# Mutating a minibinder against an Onchocercidae cystatin domain

The target is a cystatin domain-containing protein from Onchocercidae: MELLPTILTKVNQQSNDEYHLMPIKLLKVSSQVVAGMKYKMEVQVARSECKKSANEQVNLKACKKLEGHPEQVMTLEVWEKPWEDFLQVNILETKALSSV

The starting design is an 82-residue minibinder: DAVLIIDITFDDDEKTATVEIFFEGEVVTVIFDLDEDATRTVTNPAFSAEISFYQRGGNYVIEVLFLSEEMGPETVRIVAPN

Co-folded model of the target and the binder:
């Protein structure tokens, strides 16, 4: 999967955080080939220096990590149907990095 | 209906990526060293797969080229920041 920035863009659209979250690491992914692709993934994310209040469309690949802030692990459910231009992202869980 | 599941776990401490493929009662596990590009081929009664690990553009890339009579060819490509 090469769509982590696109997936995080969908995550950020569901968030009222002042900053765009960016992917840091993919920890796990489970892929299932069904009507399209379904993924369940654990992604380490961090706040980026890119603020949501900026006037321009953000490119997460160009954003730098905002230092001095705690990182999180998000569990995401993603369903992609490329023939319909369909991408659905559900946030299943968010927890602090190394919270176990 | 046949279900193909591909699980990938990245371990930065051990510098490995573990790929598990589940299909029609067969389970295959392949472990890659994150410091070395590699390709592995698996064949069993239910399917064959070519699994590649390499780095490109600051990302880890895992590609699975899967083939079975039940499902036909499938390609799964996972790209993760390194």

The site centers on the target's strand residues Ile24 to Val33, joined by Met37, Tyr39, helical Leu4 and the loop residues Met1 and Glu2. Binder strand 1 pairs with the target through backbone hydrogen bonds, while binder strand 7 contributes side-chain packing.

All structures and outcomes here are computed, so every statement about binding is a prediction and not a measurement. Each round mutates the parent, the best design so far, and is compared with it.

## The paired strand and its surroundings

Round 1 mutates Leu4 to Ser in binder strand 1, and the modelled interface deteriorates sharply. In the parent, this leucine both packs against the target's Val33 and forms a backbone hydrogen bond with it. The mutant cannot be placed reliably on the target. Serine has the same backbone groups, so the loss of nonpolar bulk is the likely cause.

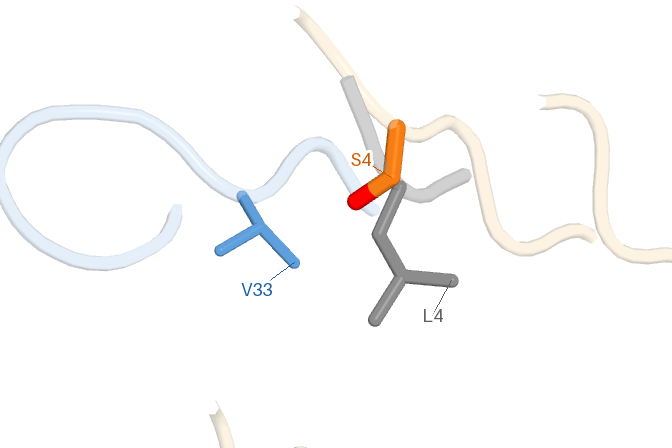
Binder Leu4 to Ser beside target Val33, with the old side chain in gray, the new one in orange and target residues in blue. In every panel, a dashed line is a polar contact in that particular model; the description keeps to bonds found in a majority of the models.

Round 2 combines Ile8 to Ser in strand 1 with Ile78 to Ala in strand 7, a pair predicted to be severely damaging. Both isoleucines rest against the target's Val29; Ile8 also hydrogen-bonds to its backbone, and Ile78 reaches target Tyr39. No dependable binding mode remains. Shrinking both may hollow out a shared patch, though their effects cannot be separated.

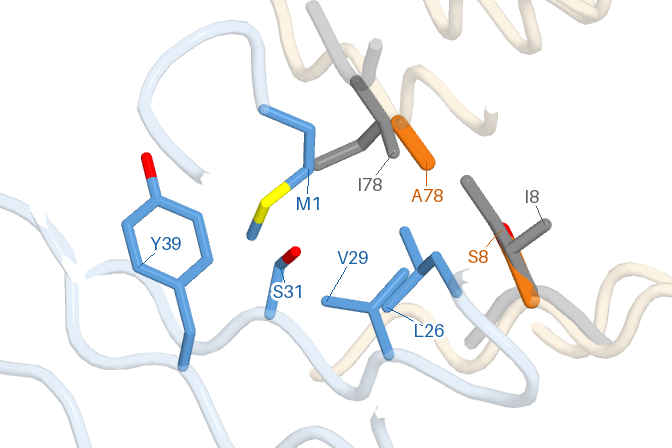
Binder Ile8 to Ser and Ile78 to Ala, with target Met1, Leu26, Val29, Ser31 and Tyr39.

Round 3 tries Ile8 to Ala together with Val79 to Phe in strand 7. The result is less likely to bind, by the model. Ala8 keeps the backbone bond to the target's Val29 but no longer packs against it, and binder Ile78 loses touch with target Tyr39. Phe79 adds target Met1 to the Glu2 contact that valine makes, which is not enough to put the pair ahead.

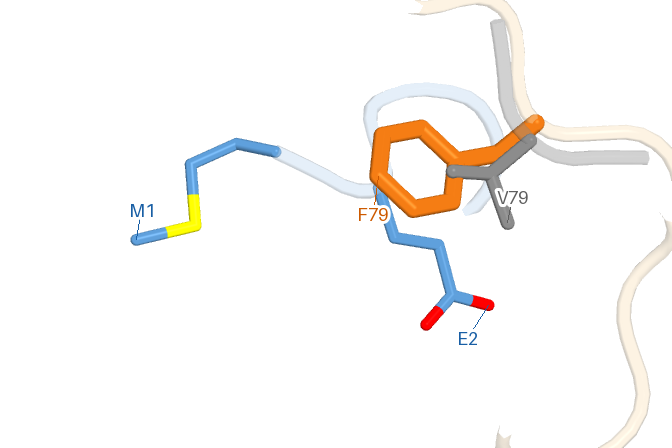
Binder Val79 to Phe, with target Met1 and Glu2.

Round 4 makes Ile8 to Ala alone, and it is computed to be unfavorable. Again the backbone bond survives, while the packing on target Val29 and the contact between binder Ile78 and target Tyr39 disappear. Alanine is therefore sufficient for the losses in round 3. A lone methyl group may be too small to support the packing around it.

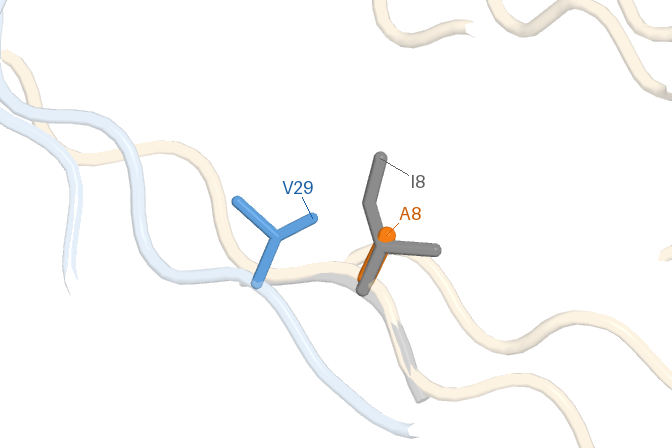
Binder Ile8 to Ala, with target Val29.

Round 5 pairs Asp12 to Asn, in the loop after strand 1, with Ala80 to Glu in strand 7, and is predicted to destabilize the complex greatly. The parent's Asp12 forms a salt bridge with the target's Lys25, and Ala80 lies against target Leu26. The model finds no convincing placement for the mutant. Neutralizing the bridge and putting a charge against a leucine are both plausible causes.

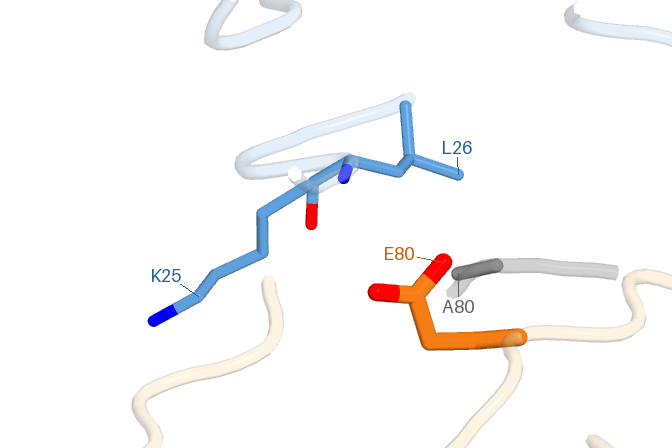
Binder Ala80 to Glu, with target Lys25 and Leu26.

Round 6 tests Ile8 to Ala with Ile78 to Leu, and the modelled interface deteriorates by a wide margin. The parent packs both positions against the target's Val29, but this mutant has no well-defined position on the target. Since Ala8 alone keeps a bound arrangement, Leu78 appears to add harm in this background. Leucine branches farther from the backbone than isoleucine and may fit less well between target Val29 and Tyr39.

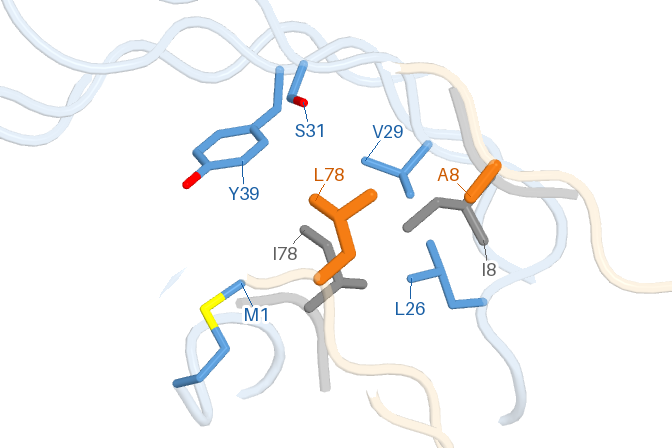
Binder Ile78 to Leu and Ile8 to Ala, with target Met1, Leu26, Val29, Ser31 and Tyr39.

## Side chains along strand 7

Round 7 brings together Val76 to Ile and Val79 to Phe, and the modelled interface improves. Ile76 retains valine's contact with the target's Met37 and extends to Val33. Phe79 covers target Met1 as well as Glu2, although binder Ile78 loses its contact with target Val29. The larger nonpolar side chains probably bury more surface, but neither can take sole credit. This double mutant becomes the parent.

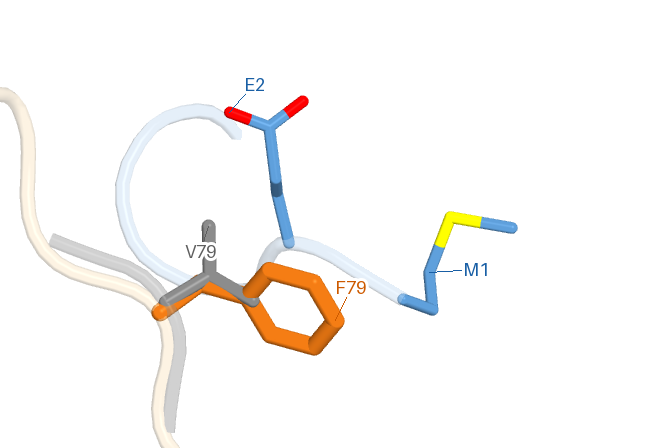
Binder Val79 to Phe, with target Met1 and Glu2.

Round 8 changes Glu74 to Asn and Ile76 to Arg, both in strand 7. The mutant is far less likely to bind, by the model. In the parent, Glu74 only grazes the target's Val33, whereas Ile76 packs against Val33 and Met37. No reliable complex emerges. A long, charged arginine seems ill suited to that nonpolar patch, though Asn74 may also contribute.

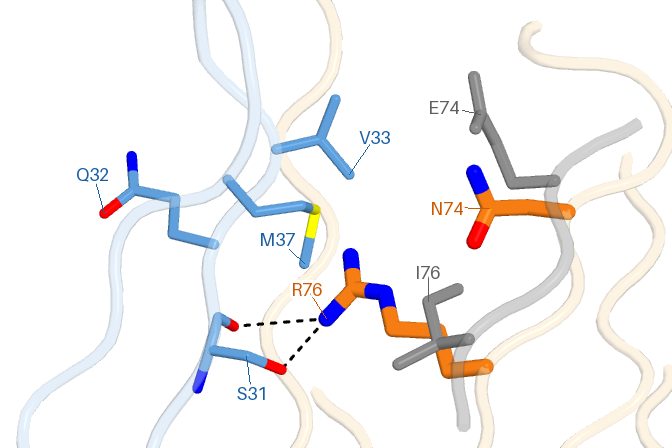
Binder Ile76 to Arg and Glu74 to Asn, with target Ser31, Gln32, Val33 and Met37.

## Strand 1 and the loop after it

Round 9 introduces Asp7 to Tyr in strand 1 and Asp13 to Glu in the following loop, which together are computed to be highly unfavorable. Asp7 hydrogen-bonds to the target's Ser30 and packs against it, while Asp13 has no lasting target contact. The mutant's placement is uncertain. Trading a short hydrogen-bond acceptor for a bulky ring is the more obvious suspect, but it is not tested alone.

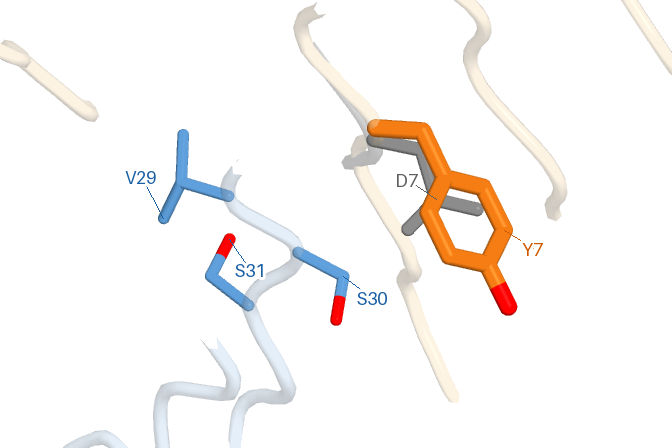
Binder Asp7 to Tyr, with target Val29, Ser30 and Ser31.

Round 10 mutates Phe10 to Leu in strand 1, and this single change is predicted to be very damaging. Phe10 packs against the target's Leu26 and forms a backbone bond with Leu27. With leucine, the model no longer settles on a binding mode. Nonpolar character alone seems insufficient here, and the size or flat face of the ring probably matters.

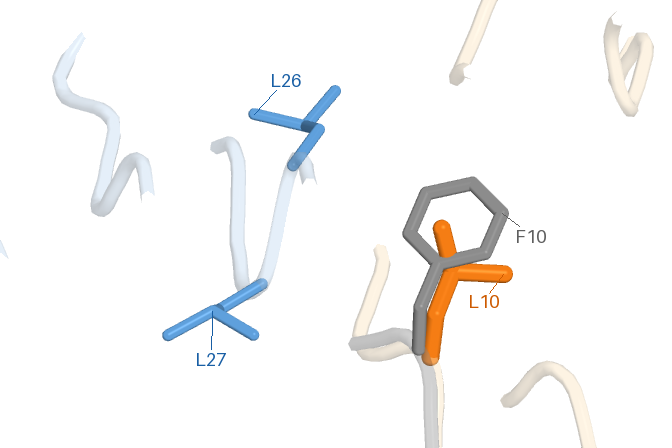
Binder Phe10 to Leu, with target Leu26 and Leu27.

## Facing the target's N-terminus

Round 11 takes Phe79 to Lys in strand 7, and the change is predicted to destabilize the complex. Phenylalanine packs against the target's Met1 and Glu2; lysine exchanges that packing for a salt bridge with Glu2. The charges are complementary, but an ion pair competing with water may be worth less than the surface the ring covers.

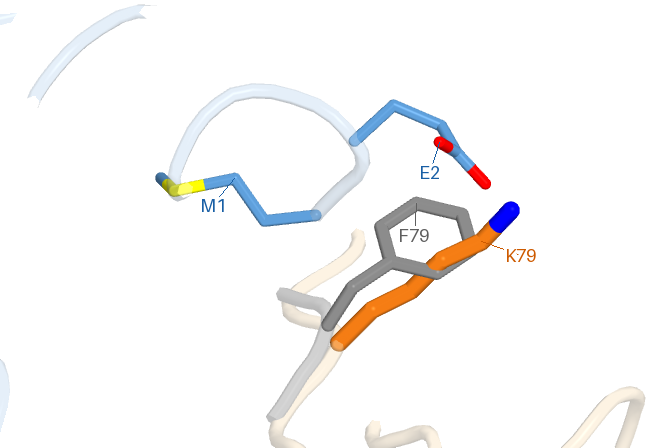
Binder Phe79 to Lys, with target Met1 and Glu2.

## Side chains along strand 1

Round 12 changes Thr9 to Val, which is predicted to be tolerated, with no clear gain or loss. Both side chains pack against the target's Lys28. They have nearly the same shape, so the threonine hydroxyl seems dispensable. The parent keeps Thr9.

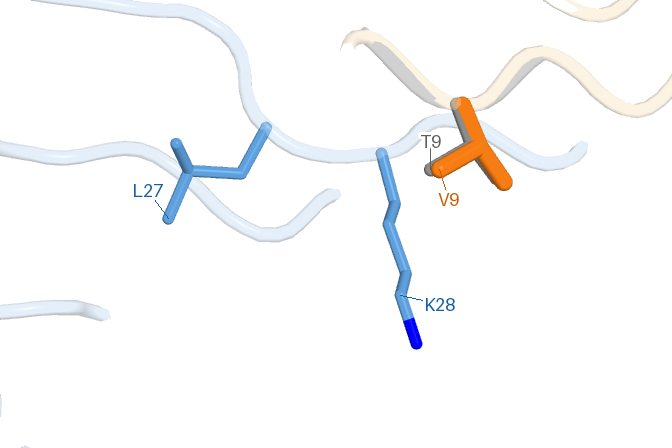
Binder Thr9 to Val, with target Leu27 and Lys28.

In round 13, Ile5 to Val leaves the modelled interface essentially unchanged. Either residue only brushes the target's Ser30, Ser31 and Gln32, so removing a methyl group probably costs little. Ile5 stays in the parent.

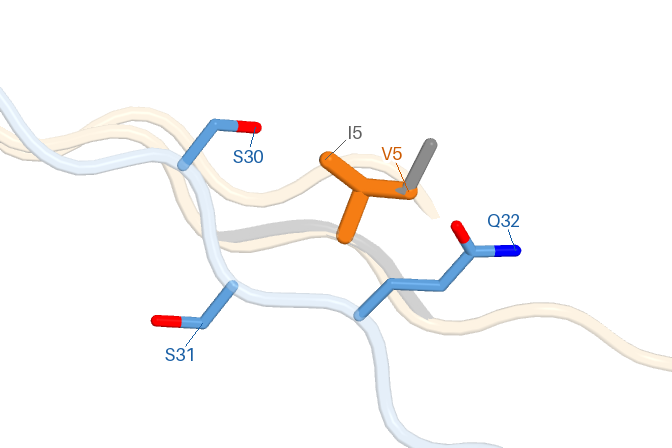
Binder Ile5 to Val, with target Ser30, Ser31 and Gln32.

## The flanks of the site

Round 14 combines Asn59 to Ser in strand 6 with Glu74 to Met in strand 7, and the modelled interface deteriorates steeply. In this parent, Asn59 packs against the target's Glu2 and hydrogen-bonds to it, while Glu74 lightly touches target Val33. The mutant yields no trustworthy placement. Serine may be too short to keep the hydrogen bond, but an effect of Met74 cannot be excluded.

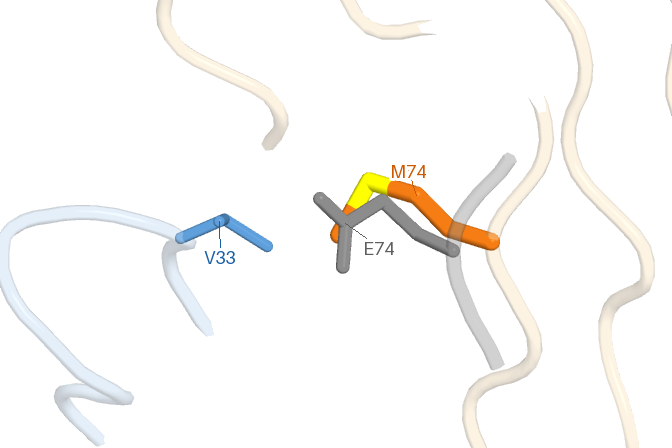
Binder Glu74 to Met, with target Val33.

## Around the target's Val29 and Ser31

Round 15 mutates Ile8 to Thr in strand 1, and it is predicted to be advantageous. Thr8 preserves the backbone bond with the target's Val29 and gives up direct packing on it, while binder Ile78 regains its Val29 contact. Unlike alanine or serine, threonine keeps isoleucine's branching at the beta carbon, which suits strands, and its smaller size may leave room for Ile78. The mutant becomes the parent.

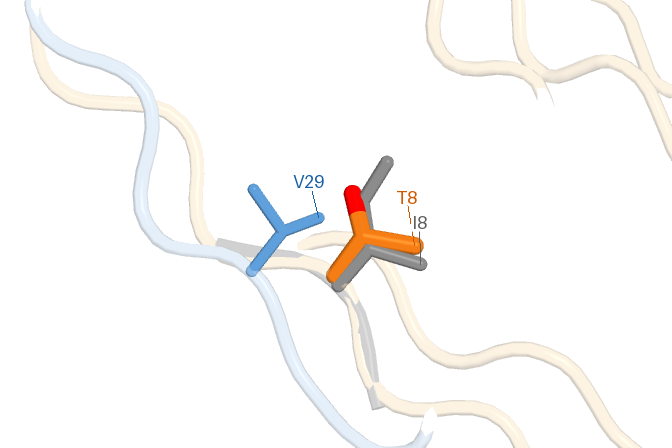
Binder Ile8 to Thr, with target Val29.

Round 16 pairs Thr8 to Val with Glu74 to Asn, and the outcome is computed to be strongly unfavorable. Val8 keeps the backbone bond and restores packing on the target's Val29. Glu74 packs against target Val33 in this parent; Asn74 scarcely reaches it, and binder Met71 gains a contact there. These modest shifts do not explain so large a decline, and neither mutation is isolated.

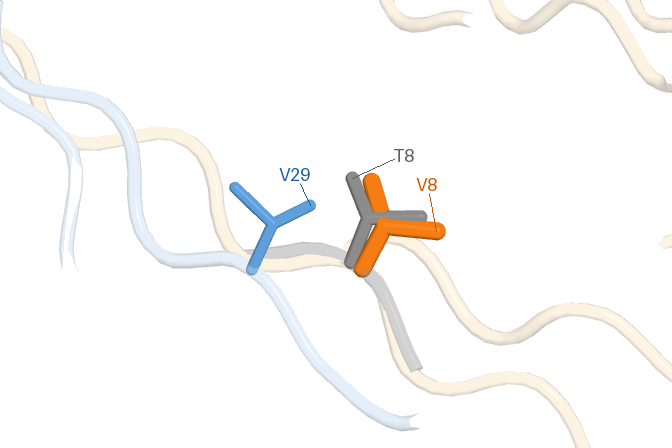
Binder Thr8 to Val, with target Val29.

Round 17 makes Ile6 to Val in strand 1 and Glu24 to Asp in a binder loop. The pair is predicted to stabilize the complex. Val6 makes the same backbone bond to the target's Ser31 as isoleucine, and neither acidic residue at binder position 24 contacts the target consistently. The contacts thus offer no explanation for the gain. Both mutations pass into the parent.

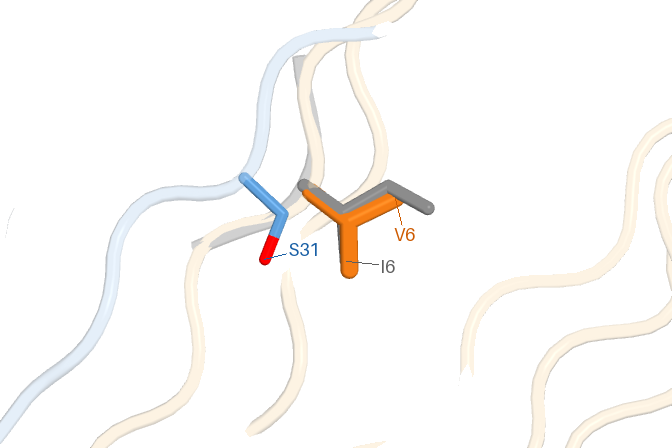
Binder Ile6 to Val, with target Ser31.

## Strand 7 beside the target's Met1 and Leu26

Round 18 tries Phe79 to Tyr with Ala80 to Val, giving a design much less likely to bind, by the model. The parent's Phe79 rests on the target's Met1 and Glu2, and Ala80 on target Leu26. The mutant has no clear bound arrangement. Valine may crowd a space that fits alanine, or the tyrosine hydroxyl may be poorly accommodated.

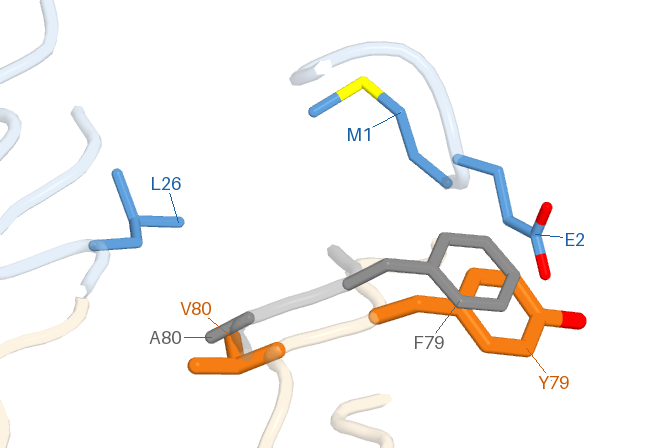
Binder Phe79 to Tyr and Ala80 to Val, with target Met1, Glu2 and Leu26.

## What this target wants from a binder

The best design overall comes from round 17: DAVLIVDTTFDDDEKTATVEIFFDGEVVTVIFDLDEDATRTVTNPAFSAEISFYQRGGNYVIEVLFLSEEMGPETIRIFAPN

It carries Ile6 to Val, Ile8 to Thr, Glu24 to Asp, Val76 to Ile and Val79 to Phe. Its interface is modelled with confidence, and it is predicted to be far more likely to bind than the starting design.

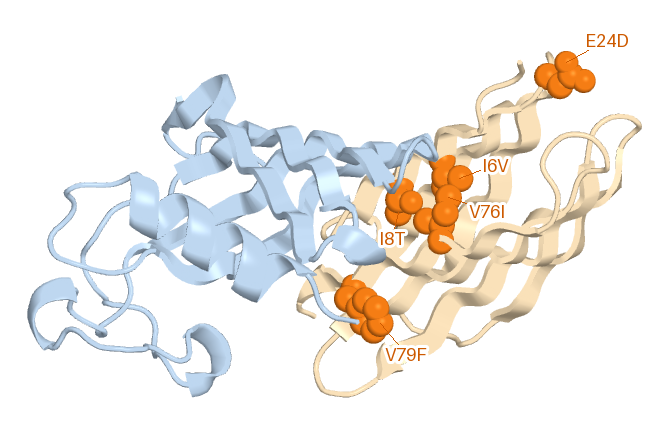
The whole final complex, with the target in pale blue, the binder in pale orange and side chains that differ from the start as orange spheres.

The predictions favor a paired strand in which binder positions 4, 6, 8 and 10 form backbone bonds with the target's Val33, Ser31, Val29 and Leu27, respectively. The best evidence on side chains comes from single mutations. Binder position 4 prefers leucine to serine, position 10 prefers the phenylalanine ring to leucine, and position 8 does best with threonine. Positions 5 and 9 accept valine.

Along binder strand 7, the predictions favor nonpolar packing: Ile76 on the target's Val33 and Met37, Ile78 on its Val29, Phe79 on its Met1 and Glu2, and a small Ala80 on its Leu26. Binder Pro81, never varied, rests on target Leu4 and Ile24. The favored design also retains polar links from binder Asp7, Asp12 and Asn59 to target Ser30, Lys25 and Glu2, along with binder Glu74 beside target Val33, though none of these is tested alone.

The model argues against alanine at binder position 8 and against trading the Phe79 ring for a salt bridge. Paired mutations suggest, less firmly, avoiding charges at binder positions 76 and 80, a bulky ring at 7, and replacements for Glu74 or Ile78.